Notes on a Minibinder Against the Bacterial Protein HigA

The target was the killer suppression protein HigA from bacteria; the chain used here may be only one domain of it.

Target sequence: MDIVFESSKFEEECNNQRLLVKNHGADRAKRIRKRLDHLRYYANVLEDMRNLPGRCHELIHDRAGQLALDLDHPYRLIFEPADESIPTKSDGGLDWNQVTAVRIIGVENYHGK

The binder was a minibinder of 85 residues, and the first baseline was this chain.

Starting design: MEEIIKELEELLKEIKNGKDVVEVYKKLIKLAKKIKTLKEVQKAVKVHDELFDVVDNQKIDEEKAKELKKLKKELFKELREAFSQ

Computed backbone of the complex, before any changes:
């Protein structure tokens, strides 16, 4: 599916493996690259991510509207739908079958701080 | 279905036993062209993720790196088409 980056700095890191490893460590950088490959090249829509590693799920509370993919514990890759109109189901929930673009926000420690 | 899954599982064993990564990519691409079920797609992605780890840990010369880049691109095409079903 289509990927855009919220941060130019993080986009530069993801396009430069040496820089990505420097800033995140080898294991985390490898997982970031796998998750981005899955989003960019394997998934046609967000729903396909349910069938891929990383436990793709929606965040709640103060992070509602964002999604996470697991990296090395306790880190996660955070992203959000980037479609012009956010697709919803009749119950108001996000329609994963109609999300065709995502915006990558960054890497976060699960401890949140 | 079972036949492709068994071949994918055998390929995982070959990766863990140190089989040449170029040969593994070629076999995985051949299997990916035959994939028809979601279960088969999921297994193939797991095989590719394991192969990714092995390749990332190797020191690879420029000629081999170019070949692996081509094979990776072809595999992405095949698996993306399989997800479209």
């Amino acid at each position: 599916m289509d990927i855009v980056f919220e941060s130019s700095k993080f986009e530069e890191e993801c396009n430069n493996q040496r820089l990505l490893v420097k800033n995140h460590g080898a294991d985390r950088a490898k997982r970031i690259r796998k998750r981005l490959d899955h989003l960019r090249y394997y998934a046609n829509v967000l729903e396909d991510m349910r069938n891929l590693p990383g436990r793709c799920h929606e965040l709640i509370h103060d992070r509602a509207g964002q999604l996470a993919l697991d990296l090395d514990h306790p880190y996660r890759l955070i992203f959000e739908p980037a479609d012009e109109s956010i697709p919803t189901k009749s119950d108001g929930g996000l329609d994963w079958n109609q999300v065709t673009a995502v915006r990558i926000i960054g890497v976060e420690n699960y401890h949140g701080k | 279905m079972e036949e492709i899954i068994k071949e994918l599982e055998e390929l995982l064993k070959e990766i863990k036993n140190g089989k040449d990564v170029v040969e593994v990519y070629k076999k995985l691409i051949k299997l990916a062209k035959k994939i028809k079920t979601l279960k088969e797609v999921q297994k193939a992605v797991k095989v590719h993720d394991e192969l990714f780890d092995v390749v990332d840990n190797q020191k690879i010369d420029e000629e081999k790196a170019k070949e692996l880049k081509k094979l990776k691109k072809e595999l992405f095409k095949e698996l993306r088409e399989a997800f479209s079903q």

The target site lay mostly on helices. One part was strongly basic, with Arg18, Lys30, Arg33 and Lys34. Beside it sat Asp37, His38, Tyr41 and Tyr42, a mix of acid and aromatic rings. The edge was formed by loop residues, including Asn44, Leu52 and Pro53, together with Asn51.

The starting binder met this surface with its third and fourth helices and the loop between them. On helix 3, Phe52 lay against target Lys30, Arg33 and Lys34, Asp53 formed a salt bridge with Lys34, and Val45 touched Tyr42 and Leu52. On helix 4, Lys72 paired with target Asp37, while Phe76 covered Asp37, Tyr41 and Tyr42.

Every structure and every outcome below is a model's computed opinion of the interface, and none was measured at the bench. Each mutant was compared with the baseline, meaning the best design up to that point.

The first mutation was Asp49 to Tyr, on helix 3. In the baseline, Asp49 packed against target Lys34 and hydrogen-bonded to His38. The mutant underperformed in silico, and the baseline was kept. The model could not place the mutant with confidence, so its new contacts cannot be read. A likely reason is that Tyr removed a negative charge sitting beside a lysine.

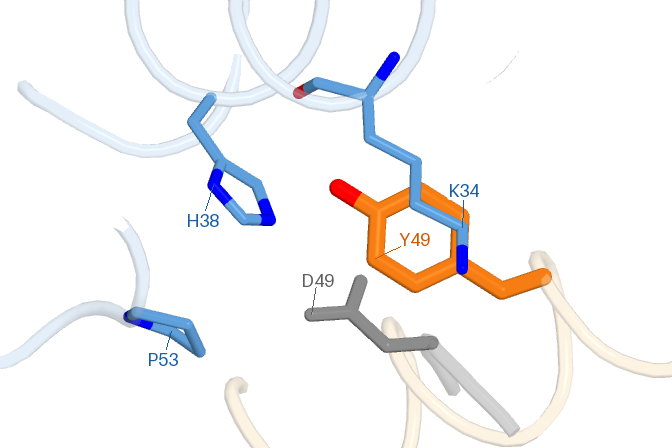
Asp49 to Tyr in close-up, with the old side chain in gray, the new one in orange and target residues Lys34, His38 and Pro53 in blue. Only one of the repeated predictions is pictured each time, with dashes for its possible hydrogen bonds; the text counts only contacts that most of the models share.

The second mutant combined four mutations: Asp49 to Ala, Asp56 to Pro, Lys72 to Arg and Phe76 to His. Asp49 had the contacts just described. Asp56, in the loop, made salt bridges with target Lys30 and Arg33 and a hydrogen bond to Gln17; Lys72 and Phe76 made the helix 4 contacts described above. Predicted affinity fell, and none of the four was carried forward. No reliable pose was obtained. The loss of two acids facing a basic surface may have contributed, but the four effects cannot be separated.

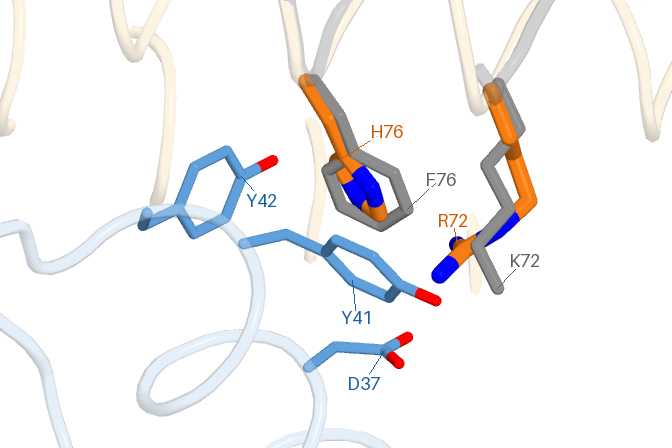
Phe76 to His and Lys72 to Arg, with the mutant laid onto the earlier design's pose, near target Asp37, Tyr41 and Tyr42.

Next came Asn57 to Trp, in the loop after helix 3. Asn57 had made only slight contact with target Lys30. This mutant outperformed the baseline in silico and replaced it. Trp57 packed on target Gln17 and Arg33, and Lys73 now touched Tyr41, although the hydrogen bonds from Asp49 to His38 and from His48 to Tyr42 disappeared. The gain probably reflects the much larger surface that an indole ring offers.

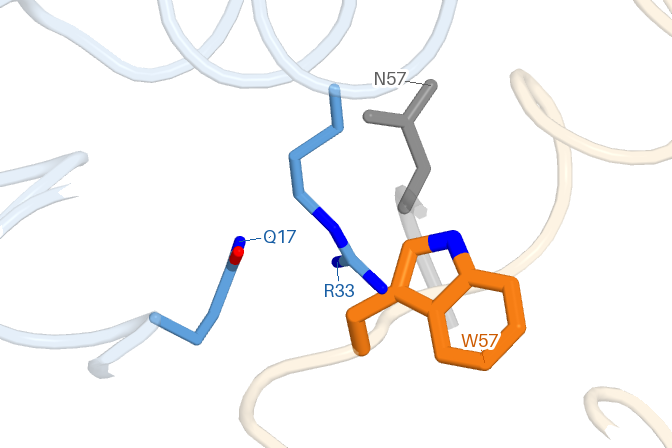
Asn57 to Trp, with the old binder laid onto the new pose, beside target Gln17 and Arg33.

Position 49 was then changed from Asp to Gln. In the new baseline Asp49 still packed on target Lys34 but no longer bonded to His38. Computed binding went down by a large margin, and Asp49 stayed. The mutant's pose was too uncertain to interpret. Gln is polar but neutral, so the missing negative charge near Lys34 is again a plausible cause.

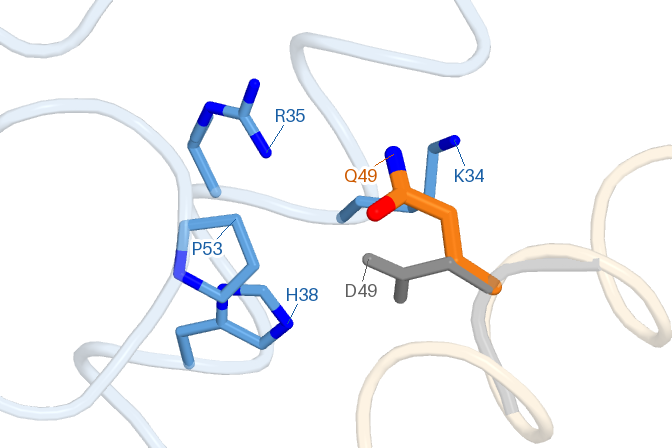
Asp49 to Gln, with the mutant laid onto the earlier design's pose, near target Lys34, Arg35, His38 and Pro53.

Trp57 to Asp tested a very different side chain at the loop position, where Trp packed on target Gln17 and Arg33. The mutation was predicted to be tolerated, with essentially no change, and the baseline kept Trp57. Asp57 formed a salt bridge with target Lys30, and the hydrogen bonds from Asp49 to His38 and from His48 to Tyr42 returned. It seems that an acid can make up for lost aromatic packing here, since the neighboring target surface is basic.

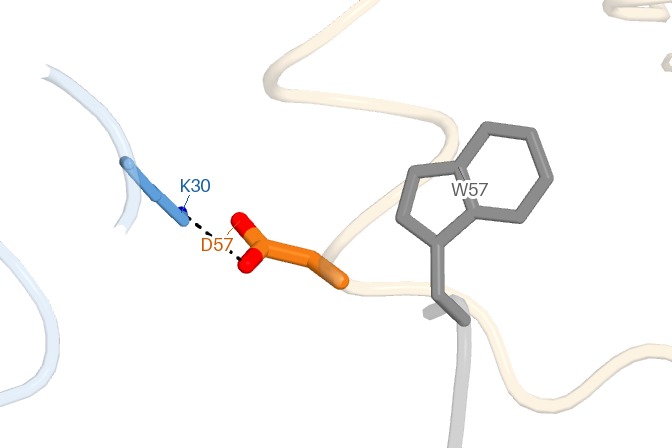
Trp57 to Asp, with the old binder laid onto the new pose, near target Lys30.

In the next mutant, Phe76 on helix 4 became Leu. Phe76 packed on target His38, Tyr41 and Tyr42. A predicted loss followed, and Phe76 was retained. The model gave no dependable placement for the mutant. Leu is greasy but has no ring, which may matter beside three aromatic target residues.

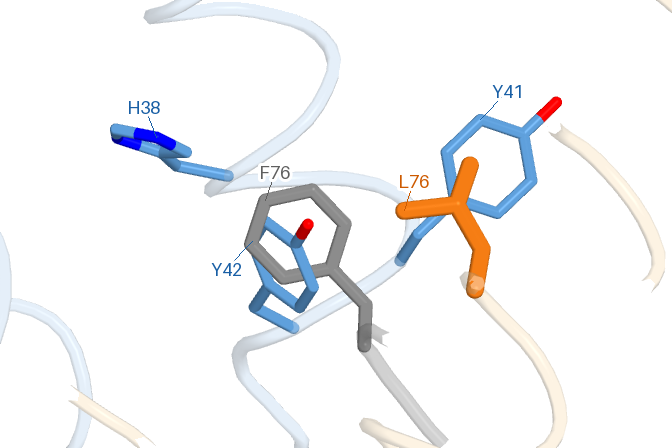
Phe76 to Leu, near target His38, Tyr41 and Tyr42.

Gln58 to Ile came next, one position along the loop from Trp57. Gln58 had only brushed target Gln17, Arg18 and Val21. The mutation was predicted to be advantageous, and Ile58 joined the baseline. It packed on target Arg18 and Val21. A hydrophobic side chain probably suits Val21 and the carbon chain of Arg18 better than a polar amide does.

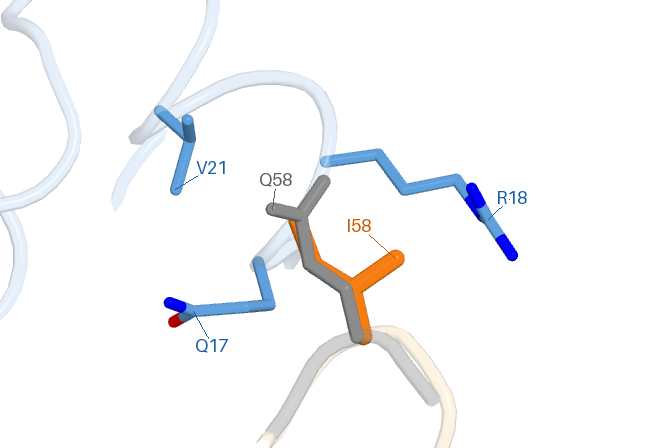
Gln58 to Ile, near target Gln17, Arg18 and Val21.

Asp49 was changed once more, this time to Ser, from a baseline in which it packed on target Lys34. The mutant fell far behind in silico, so Asp49 remained. Its pose could not be trusted. Ser is small and uncharged, which fits the inference that an acid is favored next to Lys34.

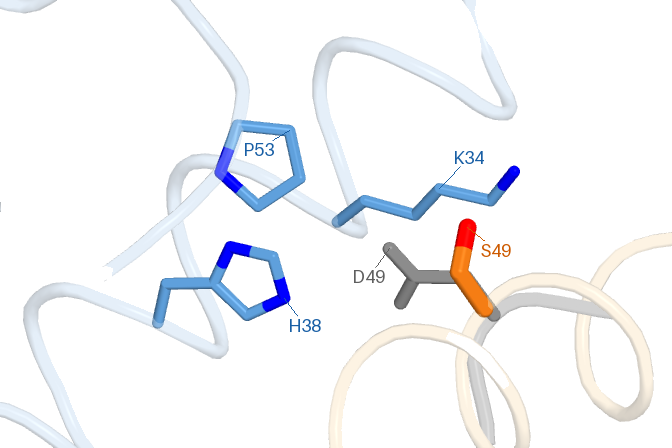
Asp49 to Ser, with the mutant laid onto the earlier design's pose, near target Lys34, His38 and Pro53.

On helix 4, Lys73 was mutated to Ser. Lys73 packed on target Tyr41. Predicted affinity fell, and the mutation was dropped. Ser73 kept only a marginal contact with Tyr41, probably because its side chain is so much shorter.

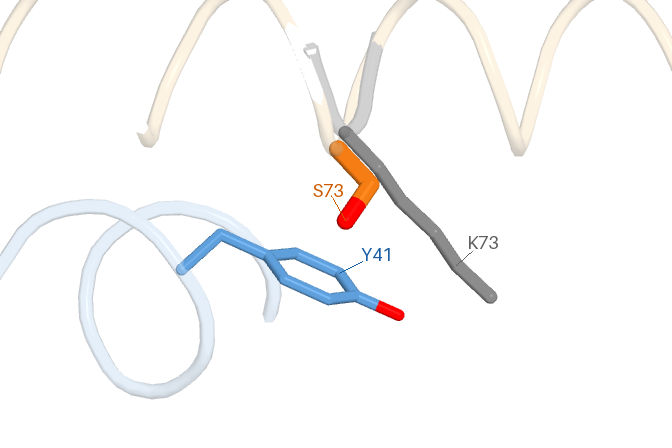
Lys73 to Ser, near target Tyr41.

Another mutant carried four mutations: Leu38 to Ile, Phe52 to Tyr, Ile58 to Leu and Lys72 to Ala. Leu38 packed on target Asn51, Phe52 on Lys30, Arg33 and Lys34, and Ile58 on Arg18 and Val21, while Lys72 paired with Asp37. The combination underperformed in silico, and the baseline stood. Ile38 and Tyr52 kept their predecessors' contacts, and Leu58 still touched Val21 and gained a backbone hydrogen bond to Arg18. Ala72 had no steady contact, and Trp57 no longer packed on Arg33. The lost salt bridge to Asp37 is the clearest candidate cause, though the design of the mutant does not isolate it.

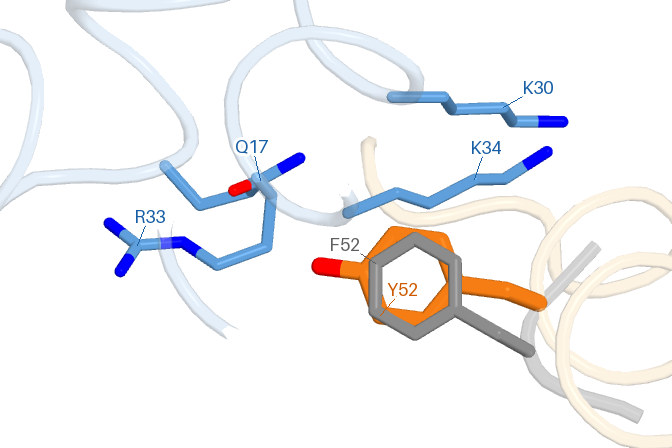
Phe52 to Tyr, near target Gln17, Lys30, Arg33 and Lys34.

Asp53 to Glu kept the charge and lengthened the side chain. Asp53 made a salt bridge with target Lys34, and its backbone hydrogen-bonded to Lys30. The mutation was predicted to be severely damaging, and Asp53 stayed. Glu53 still paired with Lys34, but the backbone bond was gone, and Phe52 no longer packed on Lys30 or Lys34. The extra length probably disturbed the fit around it, so charge alone was not enough.

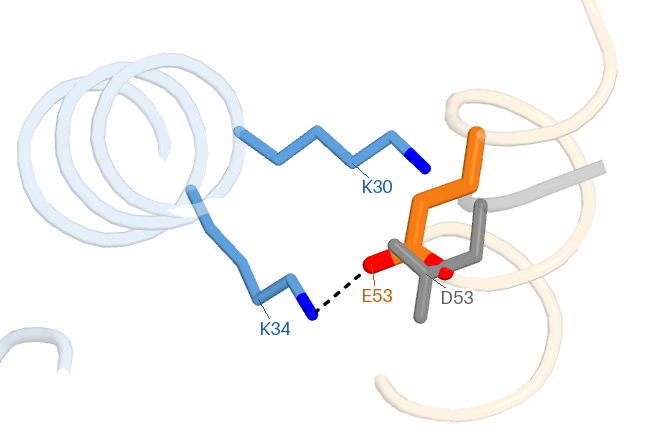
Asp53 to Glu, near target Lys30 and Lys34.

Phe52 to Gln replaced the ring that packed on target Lys30, Arg33 and Lys34. There was a large predicted loss, and Phe52 was kept. The binder shifted in its pose, and Gln52 sat only loosely near Arg33 and Asp37. Gln offers less hydrophobic surface and no ring to lay against the long basic side chains, which may explain the drop.

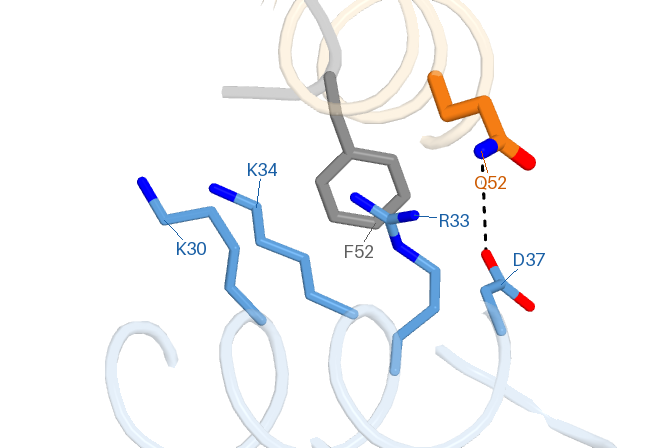
Phe52 to Gln, near target Lys30, Arg33, Lys34 and Asp37.

The following mutant combined Val24 to Ile, Leu38 to Met, Phe76 to Tyr and Phe83 to Leu. Val24 touched nothing on the target, Leu38 packed on Asn51, Phe76 on His38, Tyr41 and Tyr42, and Phe83 lay loosely near Tyr42 and Asn51. Computed binding went up, and all four mutations entered the baseline. Met38 still packed on Asn51, Tyr76 kept its aromatic neighbors and added Asp37, and Val45 gained His38, while Leu83 made no steady contact. Tyr76 retained the ring, a likely help, but credit cannot be divided among the four.

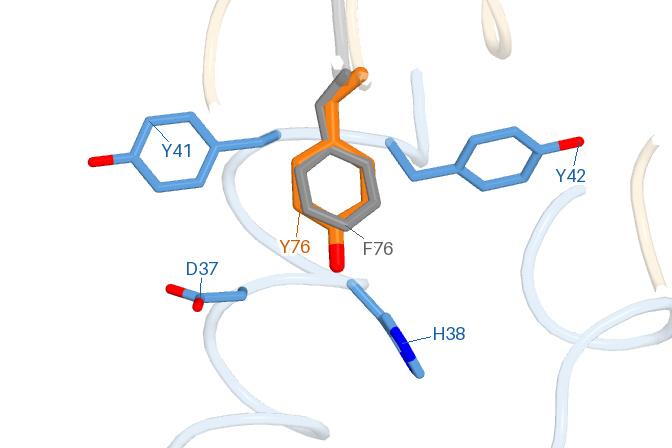
Phe76 to Tyr, near target Asp37, His38, Tyr41 and Tyr42.

Ile35 to Val was a small trim in a binder loop, at a residue with no steady target contact. The mutant performed level with the baseline in silico, and Ile35 was kept for the time being. Val35 did not touch the target either, which is consistent with the flat result.

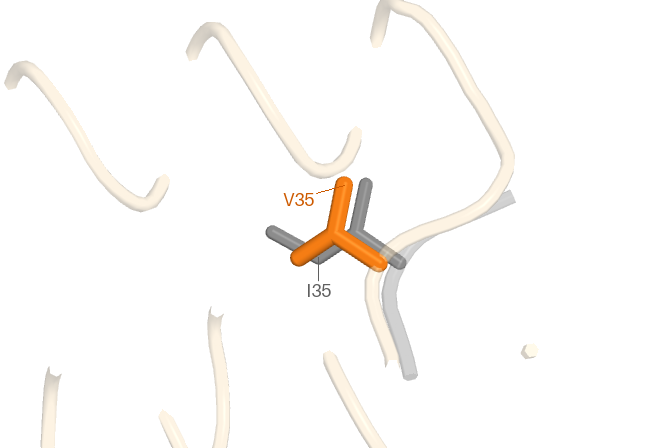
Ile35 to Val, with no target residue close enough to be drawn.

Val55 to Ile added a little bulk in the loop after helix 3, again at a residue without steady target contact. This mutant outperformed the baseline in silico, and Ile55 was carried forward. It made no steady contact with the target, so the contacts do not explain the predicted gain.

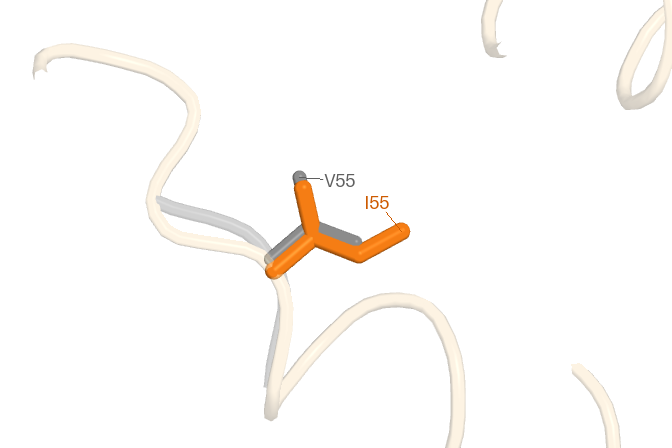
Val55 to Ile, with no target residue close enough to be drawn.

Three helix 3 mutations were then made together: Val41 to Gln, Asp49 to Asn and Phe52 to Leu. Val41 packed on target Tyr42, Asp49 packed on Lys34 and bonded to His38, and Phe52 packed on Arg33 and Lys34. Predicted affinity fell sharply, and all three were discarded. No confident placement emerged. Losing both the acid and the ring beside the basic patch probably hurt, but the shares are unknown.

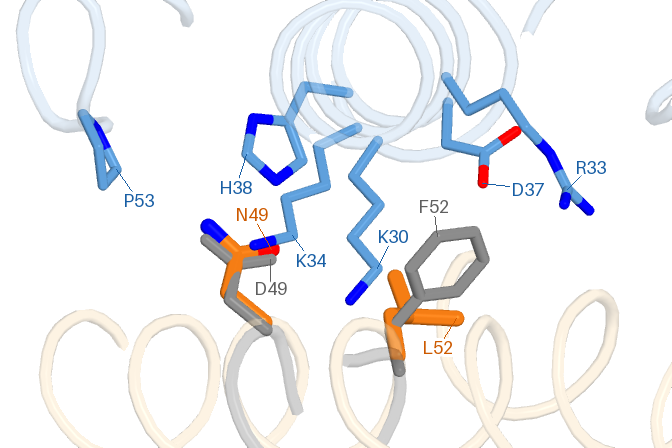
Asp49 to Asn and Phe52 to Leu, with the mutant laid onto the earlier design's pose, near target Lys30, Arg33, Lys34, Asp37, His38 and Pro53.

Another triple mutant had Glu2 to Lys, Ile35 to Val and His48 to Gly. None of the three original residues had a steady target contact in this baseline. The mutant was predicted to bind better, and all three mutations were carried forward. The new residues made no steady target contact either, so the interface does not account for the gain. Ile35 to Val had been neutral alone in an earlier baseline, but that does not settle which of the others mattered.

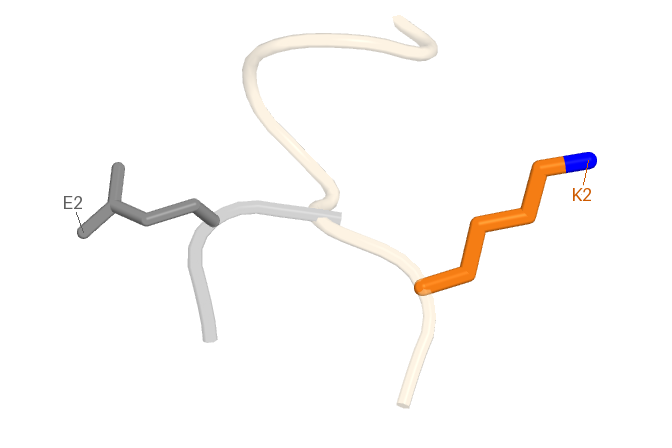
Glu2 to Lys, with the old binder laid onto the new pose and no target residue close enough to be drawn.

Four contact residues were changed in the next mutant: Val41 to Tyr, Val45 to Tyr, Ile58 to Ala and Tyr76 to Arg. Val41 packed on target Tyr42, Val45 on His38 and Leu52, Ile58 on Gln17 and Arg18, and Tyr76 on Asp37, His38, Tyr41 and Tyr42. The combination was predicted to be heavily damaging, and the baseline was unchanged. The model settled on no clear pose. Two bulky rings in place of small valines may have crowded the helix, though no single mutation can be blamed.

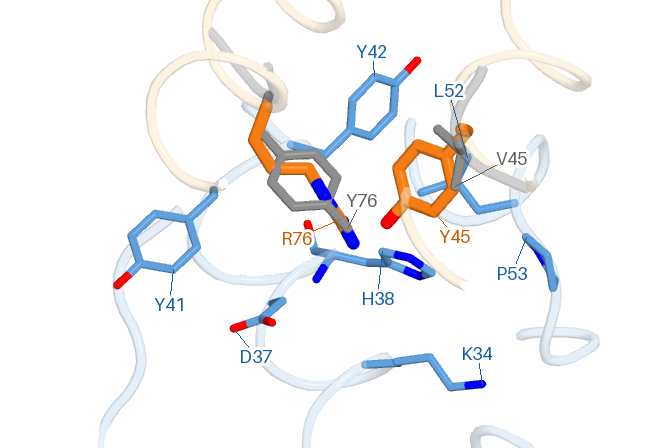
Tyr76 to Arg and Val45 to Tyr, with the mutant laid onto the earlier design's pose, near target Lys34, Asp37, His38, Tyr41, Tyr42, Leu52 and Pro53.

The last mutation was Phe52 to Arg, at the ring packing on target Lys30, Arg33 and Lys34. In silico it underperformed by a wide margin, and Phe52 stayed. Arg52 did form a salt bridge with target Asp37, but it also sat close to Arg33, and the pose shifted. Placing a positive charge in a basic patch probably cost more than the new salt bridge returned.

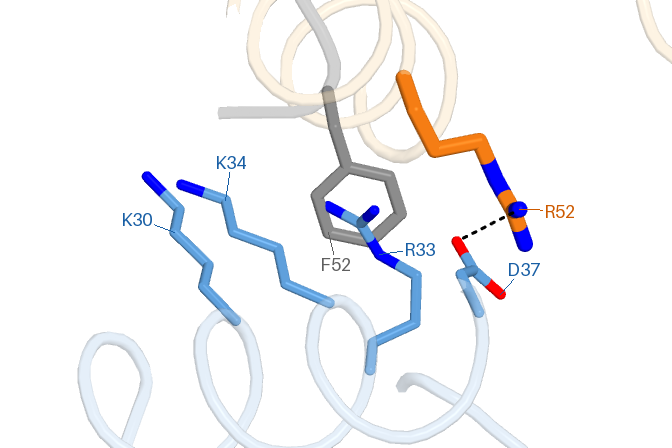
Phe52 to Arg, near target Lys30, Arg33, Lys34 and Asp37.

The best design overall was therefore the triple mutant with Lys2, Val35 and Gly48, built on all the mutations carried forward before it. It was predicted to outperform the starting design by a large margin, with a confidently modelled interface.

Final design: MKEIIKELEELLKEIKNGKDVVEIYKKLIKLAKKVKTMKEVQKAVKVGDELFDVIDWIKIDEEKAKELKKLKKELYKELREALSQ

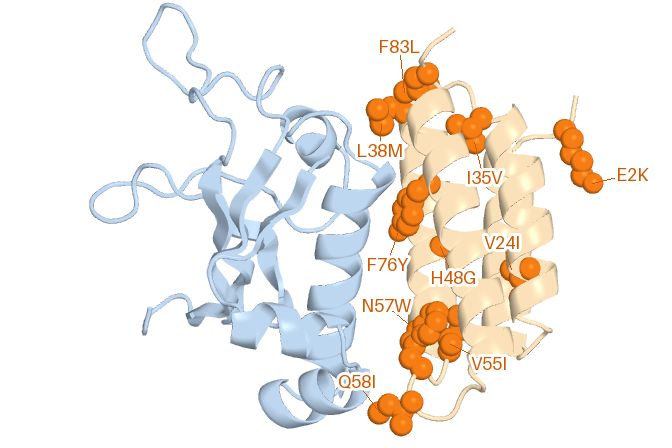
The whole final complex, with the target in pale blue, the binder in pale orange and the side chains that differ from the start as orange spheres.

For this target, the predictions favored a binder whose helix 3 set an acid and a ring against the basic patch. Position 49 called for Asp: Tyr, Gln and Ser each lost alone, and Ala and Asn appeared only in losing combinations. Position 53 also favored Asp, and the longer Glu was a poor substitute despite keeping its salt bridge with target Lys34. Position 52 favored Phe over Gln or Arg; Tyr and Leu there were tried only within losing groups, so their own effects remain open.

In the loop, position 57 accepted either a large aromatic residue or an acid, and position 58 favored Ile over Gln. On helix 4, position 76 favored an aromatic ring near target His38, Tyr41 and Tyr42; Phe beat Leu, and Tyr arrived with a gaining group. Lys73 was preferred to Ser. Lys72 paired with target Asp37, and its replacements occurred only in losing groups, so keeping it is the cautious choice. The same holds for the small hydrophobic residues Val41 and Val45.

What the predictions advised against was removing the acid at 49, lengthening the one at 53, or putting a polar or positively charged side chain at 52. Some predicted gains came from residues that do not touch the target, a reminder that contacts tell only part of the story.